Substitutions in a minibinder against a Streptomyces DUF6907 protein

The target was a DUF6907 domain-containing protein from Streptomyces.

Target sequence: MSDDRVIHMRQLNGGSLSVKCPPWCTQAHQENDTADHAWHEAPAVSFTGPGDYYGHFDMNEPQEVMWACLSAEPDDTTGDYGQPYIYFDTLSSGQGARLNVAQADAYLADLRTYVNRLQQMRDRLAAITQQGK

Starting minibinder: SDAVTALHILDILQKLSKFPGLRREVDRLAAEARSGSRDLDEILEEIEELTSRGVKNGEIPSRDAKRIFVIVEKTRAKRRQ

A model of the two together, with the target as the first chain:
């Protein structure tokens, strides 16, 4: 909190604005960024898997299948996204979910359930494969 | 106002201009925004469609597309005030 740096940024209307940049943000906030369209973002975490359209493990470069980052929009005067949130993109679409803490907890619970079900499916495949079918 | 909205649209299009496969459409939309010849809400919709197609065809990384979609959302919110 006390480690925020203050950055002076131009506005599209010709004025300028002071923006607090939290220490978790790695954005440079360069000259071509405006306060109107600035945001704060931490480095992403990503799941790298069989990232191509067809899922061919042996034939494809690993790609980000899903990614998430801590984000905030400092100029959001009408919503909750002036406060930090987790952006989570499972479709690599740019239109992922923006999660507060409670929503992230719910998402993690769903992800853990999904992983457990996928594990069961893998175990069934292994049993089928052992049977020669 | 429309004048303010047009400034935001032109800044969004500036960000999209770094993707060479979109240049023709970006230039057209910028000209339309400057001239006031089209409804700015329709231009914002076309920016979203252009960005979505760019992601699907591999021309725009999803991280860059996130930035565009967030800015469009903020522009619409300010326009409704």
């Amino acid at each position: 909190m006390s480690d925020d740096r203050v950055i002076h940024m131009r506005q599209l209307n010709g004025g300028s604005l002071s923006v607090k940049c939290p220490p978790w943000c790695t954005q440079a906030h360069q000259e071509n960024d405006t306060a109107d369209h600035a945001w704060h973002e931490a480095p992403a975490v990503s799941f790298t898997g069989p990232g191509d359209y067809y899922g061919h493990f042996d034939m494809n470069e690993p790609q980000e299948v899903m990614w998430a980052c801590l984000s905030a929009e400092p100029d959001d005067t009408t919503g909750d996204y002036g406060q930090p949130y987790i952006y989570f993109d499972t479709l690599s679409s740019g239109q992922g979910a923006r999660l507060n803490v409670a929503q992230a907890d719910a998402y993690l619970a769903d992800l853990r359930t999904y992983v457990n079900r996928l594990q069961q499916m893998r175990d069934r495949l292994a049993a089928i494969t052992q049977q020669g079918k | 106002s429309d004048a303010v909205t047009a400034l935001h649209i032109l800044d969004i299009l500036q960000k999209l201009s770094k993707f060479p496969g979109l240049r023709r459409e970006v230039d057209r939309l910028a000209a339309e925004a400057r001239s006031g010849s089209r409804d700015l809400d329709e231009i914002l919709e076309e920016i979203e469609e252009l960005t979505s197609r760019g992601v699907k065809n591999g021309e725009i990384p999803s991280r860059d597309a996130k930035r565009i979609f967030v800015i469009v959302e903020k522009t619409r919110a300010k326009r409704r005030q």

Every structure and every effect on binding described here came from computational prediction, and none was measured.

The first variant was R67D/K74G, in helix 4 of the binder. R67 had rested against target W39, while K74 had hydrogen bonded to the backbone of target D36 and touched D75. Computed binding went down sharply. D67 still met W39 but sat close to target E41, and G74 made no lasting contact. Repulsion between the two acids probably contributed, as may the exchange of a lysine for a helix-loosening glycine.

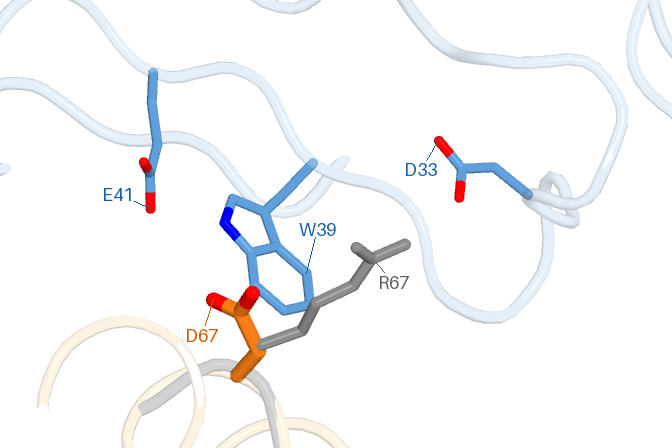
R67D beside target D33, W39 and E41, with the old side chain gray, the new one orange and target residues blue. Each close-up shows one of several predicted models, with close polar atoms joined by dashes; the description keeps to bonds found in a majority of the models.

Next came R63W/I71F, also in helix 4. R63 had formed a salt bridge with target E64 and lain against W67, and I71 had touched target H37. The pair was predicted to be harmless but no improvement, and was not kept. W63 retained the W67 contact without the bridge, and F71 reached target W39 as well as H37. Either the bridge was dispensable or new contacts made up for it.

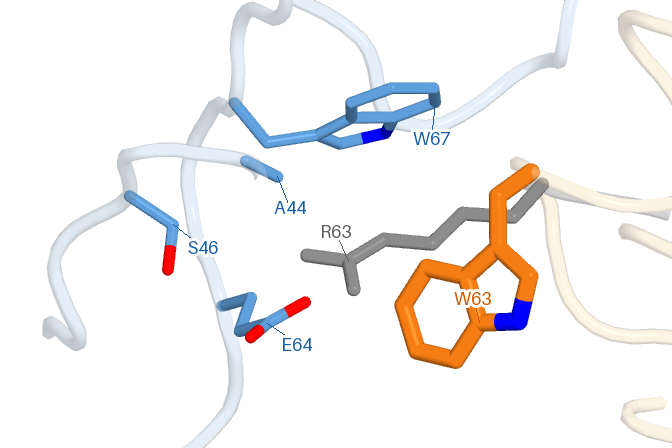
R63W with target A44, S46, E64 and W67.

I12Q/F69T changed a helix 1 residue that only grazed target H37 and a helix 4 ring that covered target G94 and Q95. It was predicted to weaken binding greatly, and the binder could no longer be placed reliably. Since glycine leaves its backbone exposed for a flat ring to lie on, losing F69 seemed the likelier cause.

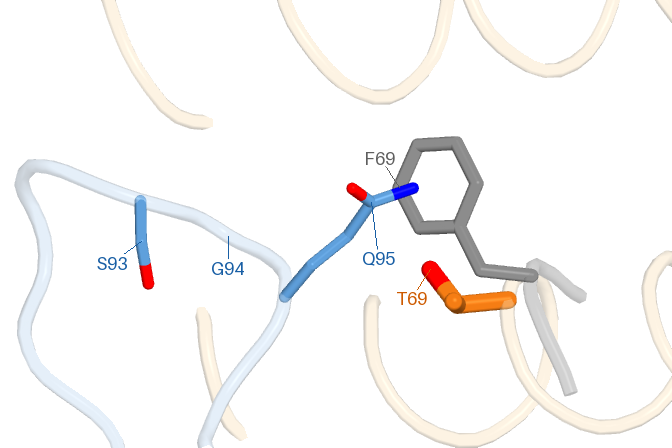
F69T with target S93, G94 and Q95.

E73D/K74I altered neighbors in helix 4. Binder E73 had paired with target R98, and K74 had met target D36 and D75. This was expected to hurt badly, and no dependable binding arrangement emerged. Aspartate may be too short to reach R98, and isoleucine offers neither charge nor a side-chain hydrogen bond to an acidic patch.

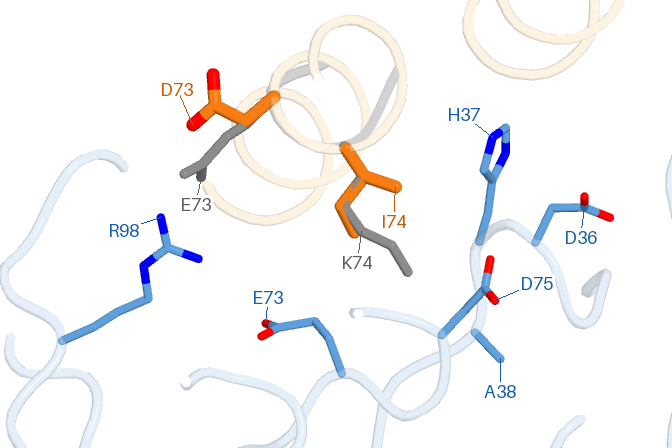
E73D/K74I laid onto the earlier design's pose, near target D36, E73, D75 and R98.

In S62R/R67L, the helix 4 serine had hydrogen bonded to target W67 and touched S92, and the arginine had leaned on target W39. Computed binding fell steeply, leaving the binder's position uncertain. There were no trustworthy new contacts to read, though a long arginine could plausibly have crowded the serine's site.

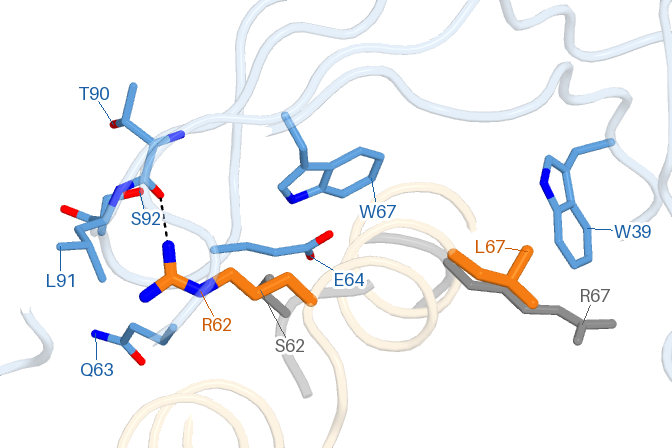
S62R/R67L with target W39, E64, W67 and S92.

S62L/R63V, still made on the starting design, replaced that same serine and the arginine that bridged to target E64. The variant was predicted to be harmful. The binder shifted, with L62 against E64 and V63 making no steady contact, and binder K66 lost its bonds to target E41 and S71. The two polar residues may have helped hold helix 4 in register.

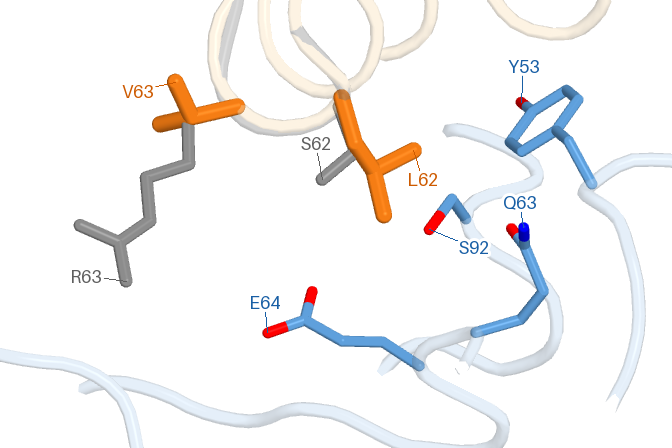
S62L/R63V with the old binder laid onto the new pose, near target Y53, Q63, E64 and S92.

K66R/F69K changed the middle of helix 4. K66 had a salt bridge to target E41, a hydrogen bond to S71 and contacts with Y87 and G94, while F69 lay over target G94 and Q95. Binding was predicted to weaken greatly. R66 kept the bonds to E41 and S71, but neither new residue touched G94, and binder S62 lost its hydrogen bond. Losing the ring or fitting in the bulkier arginine could each have been responsible.

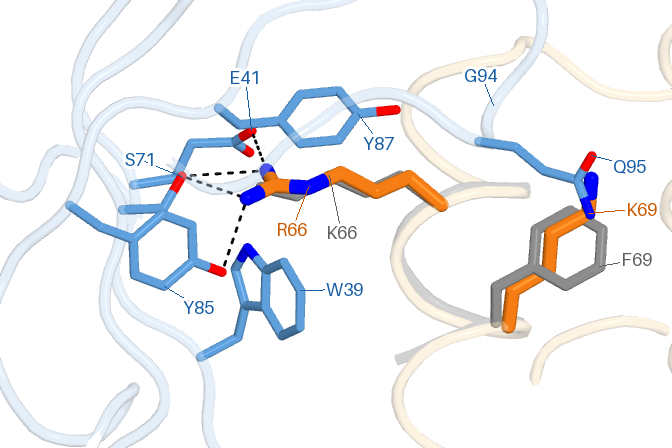
K66R/F69K among target W39, E41, S71, Y87, G94 and Q95.

D11Y/I71A involved two residues facing target H37. D11, in helix 1, had hydrogen bonded to it and touched target L12, and I71 had met it from helix 4. Computed binding went up, and this became the best design so far. Y11 lay against target L12, T34 and H37, and A71 still touched H37. The ring's broader coverage probably outweighed the lost hydrogen bond, although the smaller alanine may also have improved the fit.

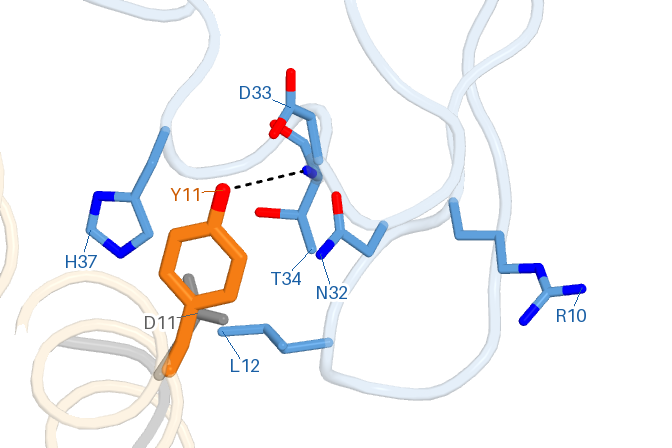
D11Y with target L12, D33, T34 and H37.

On that background, A65G/E73F replaced a helix 4 alanine that skimmed target S93 and G94, and the glutamate paired with target R98. It was expected to hurt. G65 hardly reached G94, and F73 turned to target Y81. That aromatic contact apparently did not repay the lost salt bridge, the added flexibility of glycine, or both.

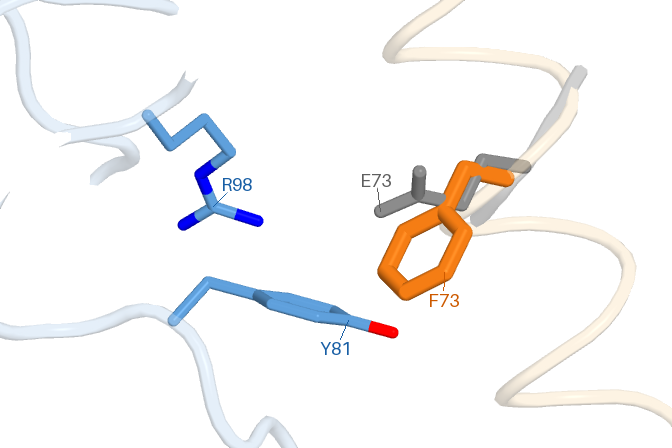
E73F with target Y81 and R98.

S62T/R67A came next. Binder S62 had bonded to target W67 and touched S92 and S93, and R67 by now had a salt bridge to target E41 alongside its W39 contact. Computed binding dropped. T62 kept the hydrogen bond but lost S93, and A67 touched W39 alone. Losing the link to E41 was a likely cost, and branched threonine may also have suited the site less well.

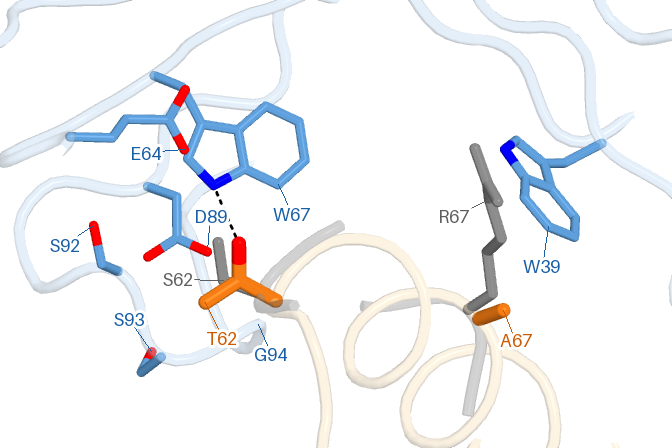
S62T/R67A with target W39, W67, S92 and S93.

K15Q/K66L exchanged two lysines. K15, in helix 1, had bonded to target N32 and D33, and K66 to target E41 and S71. The pair was predicted to be very harmful. Q15 made no lasting contact, and L66 lay among target W39, Y87 and G94 without polar bonds. Leucine could mimic the lysine's hydrocarbon stem but not its charged tip, which was probably the main loss.

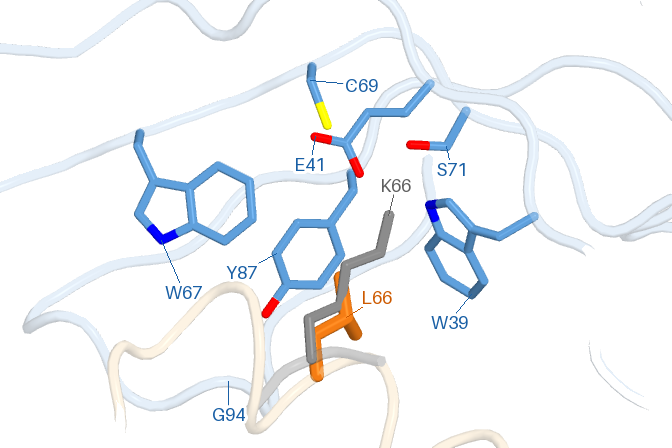
K66L among target W39, E41, S71, Y87 and G94.

S62N/F69H changed the serine bonded to target W67 and the phenylalanine over target G94 and Q95. Computed binding went down. N62 kept the hydrogen bond and H69 met both of the old ring's partners, so the contacts offered little explanation. Asparagine's extra bulk or histidine's smaller, more polar ring may have fitted less well.

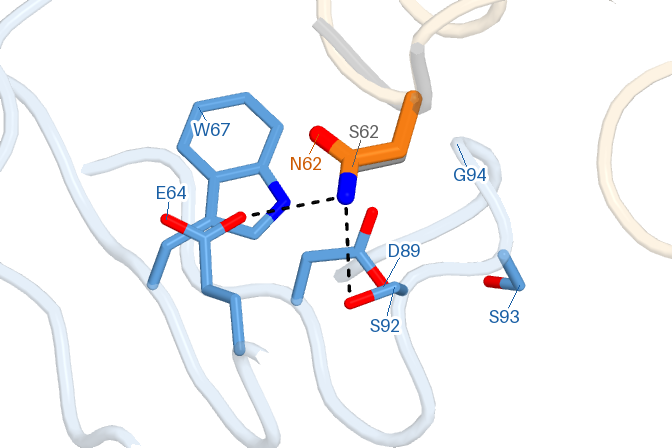
S62N with target E64, W67, S92 and S93.

R67H/V70I replaced the helix 4 arginine that met target W39 and E41, and a valine that touched target E73. It was predicted to strengthen binding and was carried forward with D11Y/I71A as the best design so far. H67 stayed against W39 and hydrogen bonded to E41, while I70 only brushed target E73, Y85 and R98. Binder K74 gained a salt bridge to target E73, and K78 a hydrogen bond to the backbone of target D36. A compact polar ring may suit the spot between a tryptophan and a glutamate, but neither substitution was tested alone.

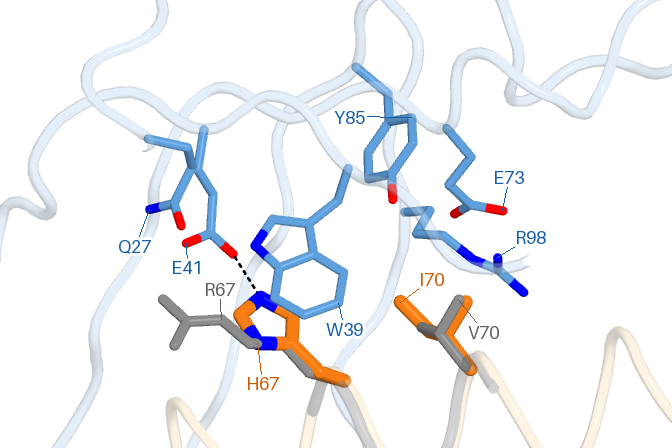
R67H/V70I with target W39, E41, E73, Y85 and R98.

K15L/K78T replaced a helix 1 lysine paired with target D33 and a lysine near the end of helix 4 paired with target D36 and D75. Computed binding stayed about level, and the variant was not kept. Neither new residue held a contact with the target. Those salt bridges apparently added little, as is common for ion pairs exposed to water.

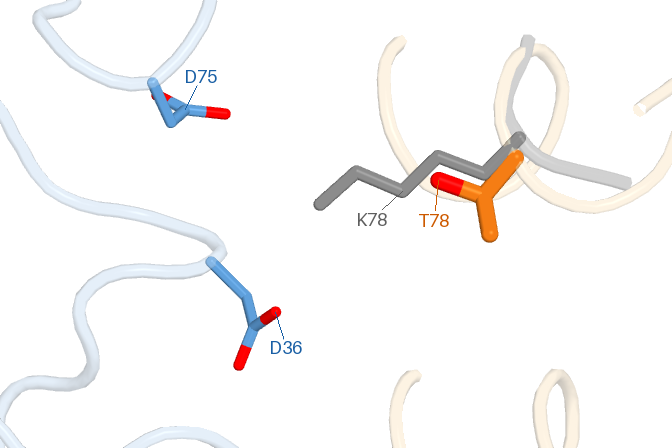
K78T beside target D36 and D75.

In K15R/R63Q, the old residues had formed salt bridges with target D33 and E64 respectively. The variant was predicted to weaken binding. R15 found no regular partner, while Q63 stayed against target W67 and hydrogen bonded to E41. Binder Y11 also lost its contact with target D33 and its bond to the T34 backbone. Both bridges and these Y11 contacts had been lost in earlier variants without a net penalty, so the cause was unclear, though the losses may have added up.

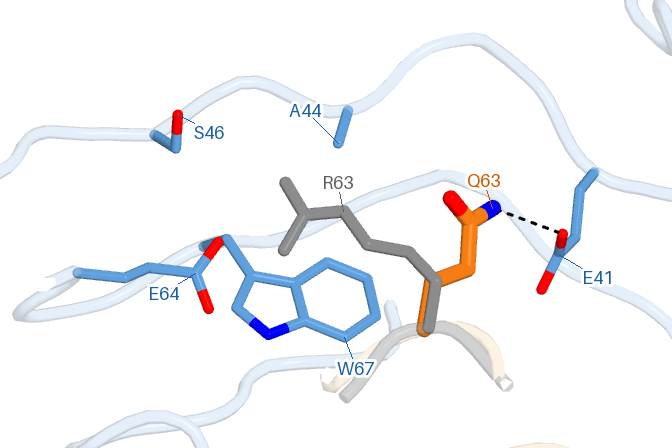
R63Q with target E41, E64 and W67.

H8S/R63Q combined the same change at 63 with one in helix 1, where H8 had touched target L12 and D36 and hydrogen bonded to H37. It was expected to hurt severely. S8 scarcely reached L12 and H37, while Q63 bonded to target E41 and the backbone of A42. The steeper fall than with K15R/R63Q suggested that the histidine's reach helped anchor helix 1.

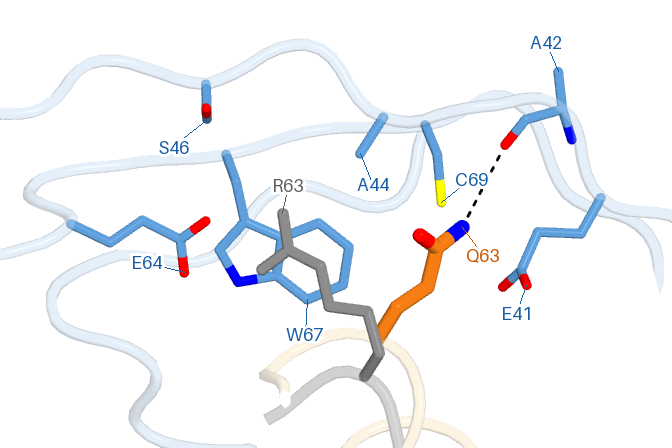
R63Q with target E41, A42, E64 and W67.

V55H/F69K altered two residues facing one target loop, with V55 in helix 3 against S93 and F69 over G94 and Q95. The pair was predicted to be harmful. H55 only skimmed target L91, and K69 met G94 but not Q95. Polar replacements probably covered this loop less well than the nonpolar originals.

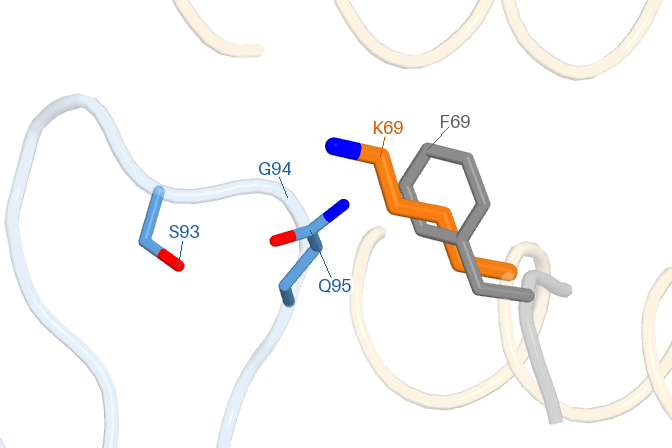
F69K with target S93, G94 and Q95.

F69P/E73D replaced that same ring and the glutamate bridged to target R98. Computed binding went down sharply. P69 touched only target Q95, and D73 made no lasting contact. Proline probably distorted helix 4, and the shorter acid apparently fell short of R98.

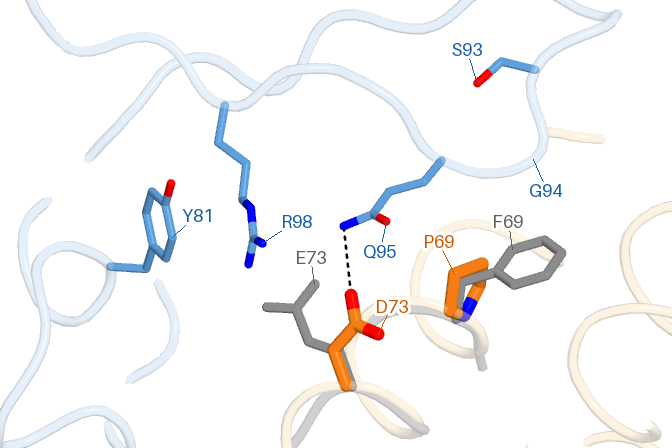
F69P/E73D with target Y81, G94, Q95 and R98.

Y11D/F69R restored the starting residue at 11 and again changed the ring over target G94 and Q95. Y11 had lain against target L12, D33, T34 and H37 and bonded to the T34 backbone. Binding was predicted to weaken greatly. D11 met only L12 and H37, regaining its old hydrogen bond, while R69 touched G94 and Q95 and bonded to the G94 backbone. The new hydrogen bonds seemingly could not replace two aromatic surfaces.

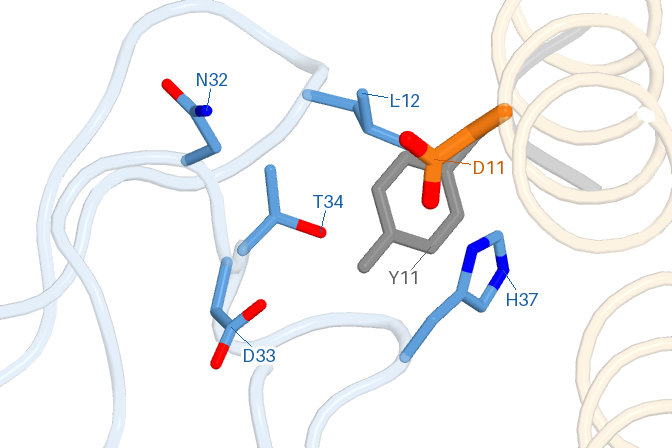
Y11D with target L12, D33, T34 and H37.

The best design overall was D11Y/R67H/V70I/A71 in its changed positions, combining D11Y/I71A with R67H/V70I. It was predicted to bind better than the start, with a confidently modelled interface.

Final minibinder: SDAVTALHILYILQKLSKFPGLRREVDRLAAEARSGSRDLDEILEEIEELTSRGVKNGEIPSRDAKHIFIAVEKTRAKRRQ

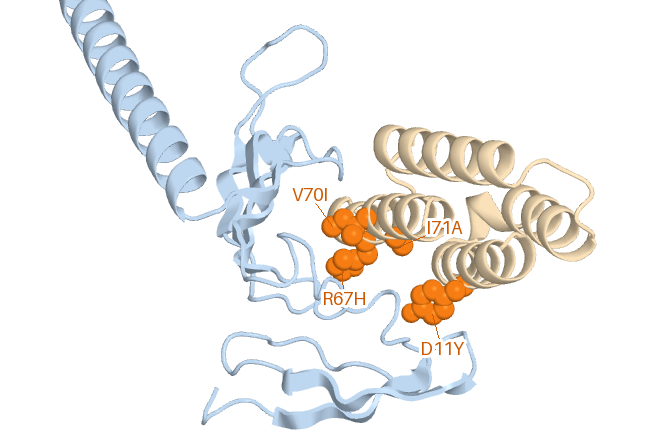
The final complex, with the target pale blue, the binder pale orange and the side chains that differ from the start as orange spheres.

The predictions favored a binder that met this target mainly through helix 4, supported by helix 1. In helix 4, they preferred a small serine at 62 for target W67, a lysine at 66 for target E41 and S71, and a residue at 67, such as histidine, that could lie against target W39 while bonding to E41. They also favored phenylalanine at 69 over target G94 and Q95, a glutamate at 73 long enough to reach target R98, and a lysine at 74 facing target E73 and D75. In helix 1, histidine at 8 and tyrosine at 11 covered the surface around target L12 and H37, where a small alanine sufficed from position 71. The lysines at 15 and 78 appeared dispensable.

The changes to avoid, by these predictions, were an acid beside target E41, larger residues at 62, loss of the rings at 8, 11 or 69, loss of charge at 66, 73 or 74, and glycine or proline within helix 4. Because every variant carried two substitutions, each preference at a single position remained an inference.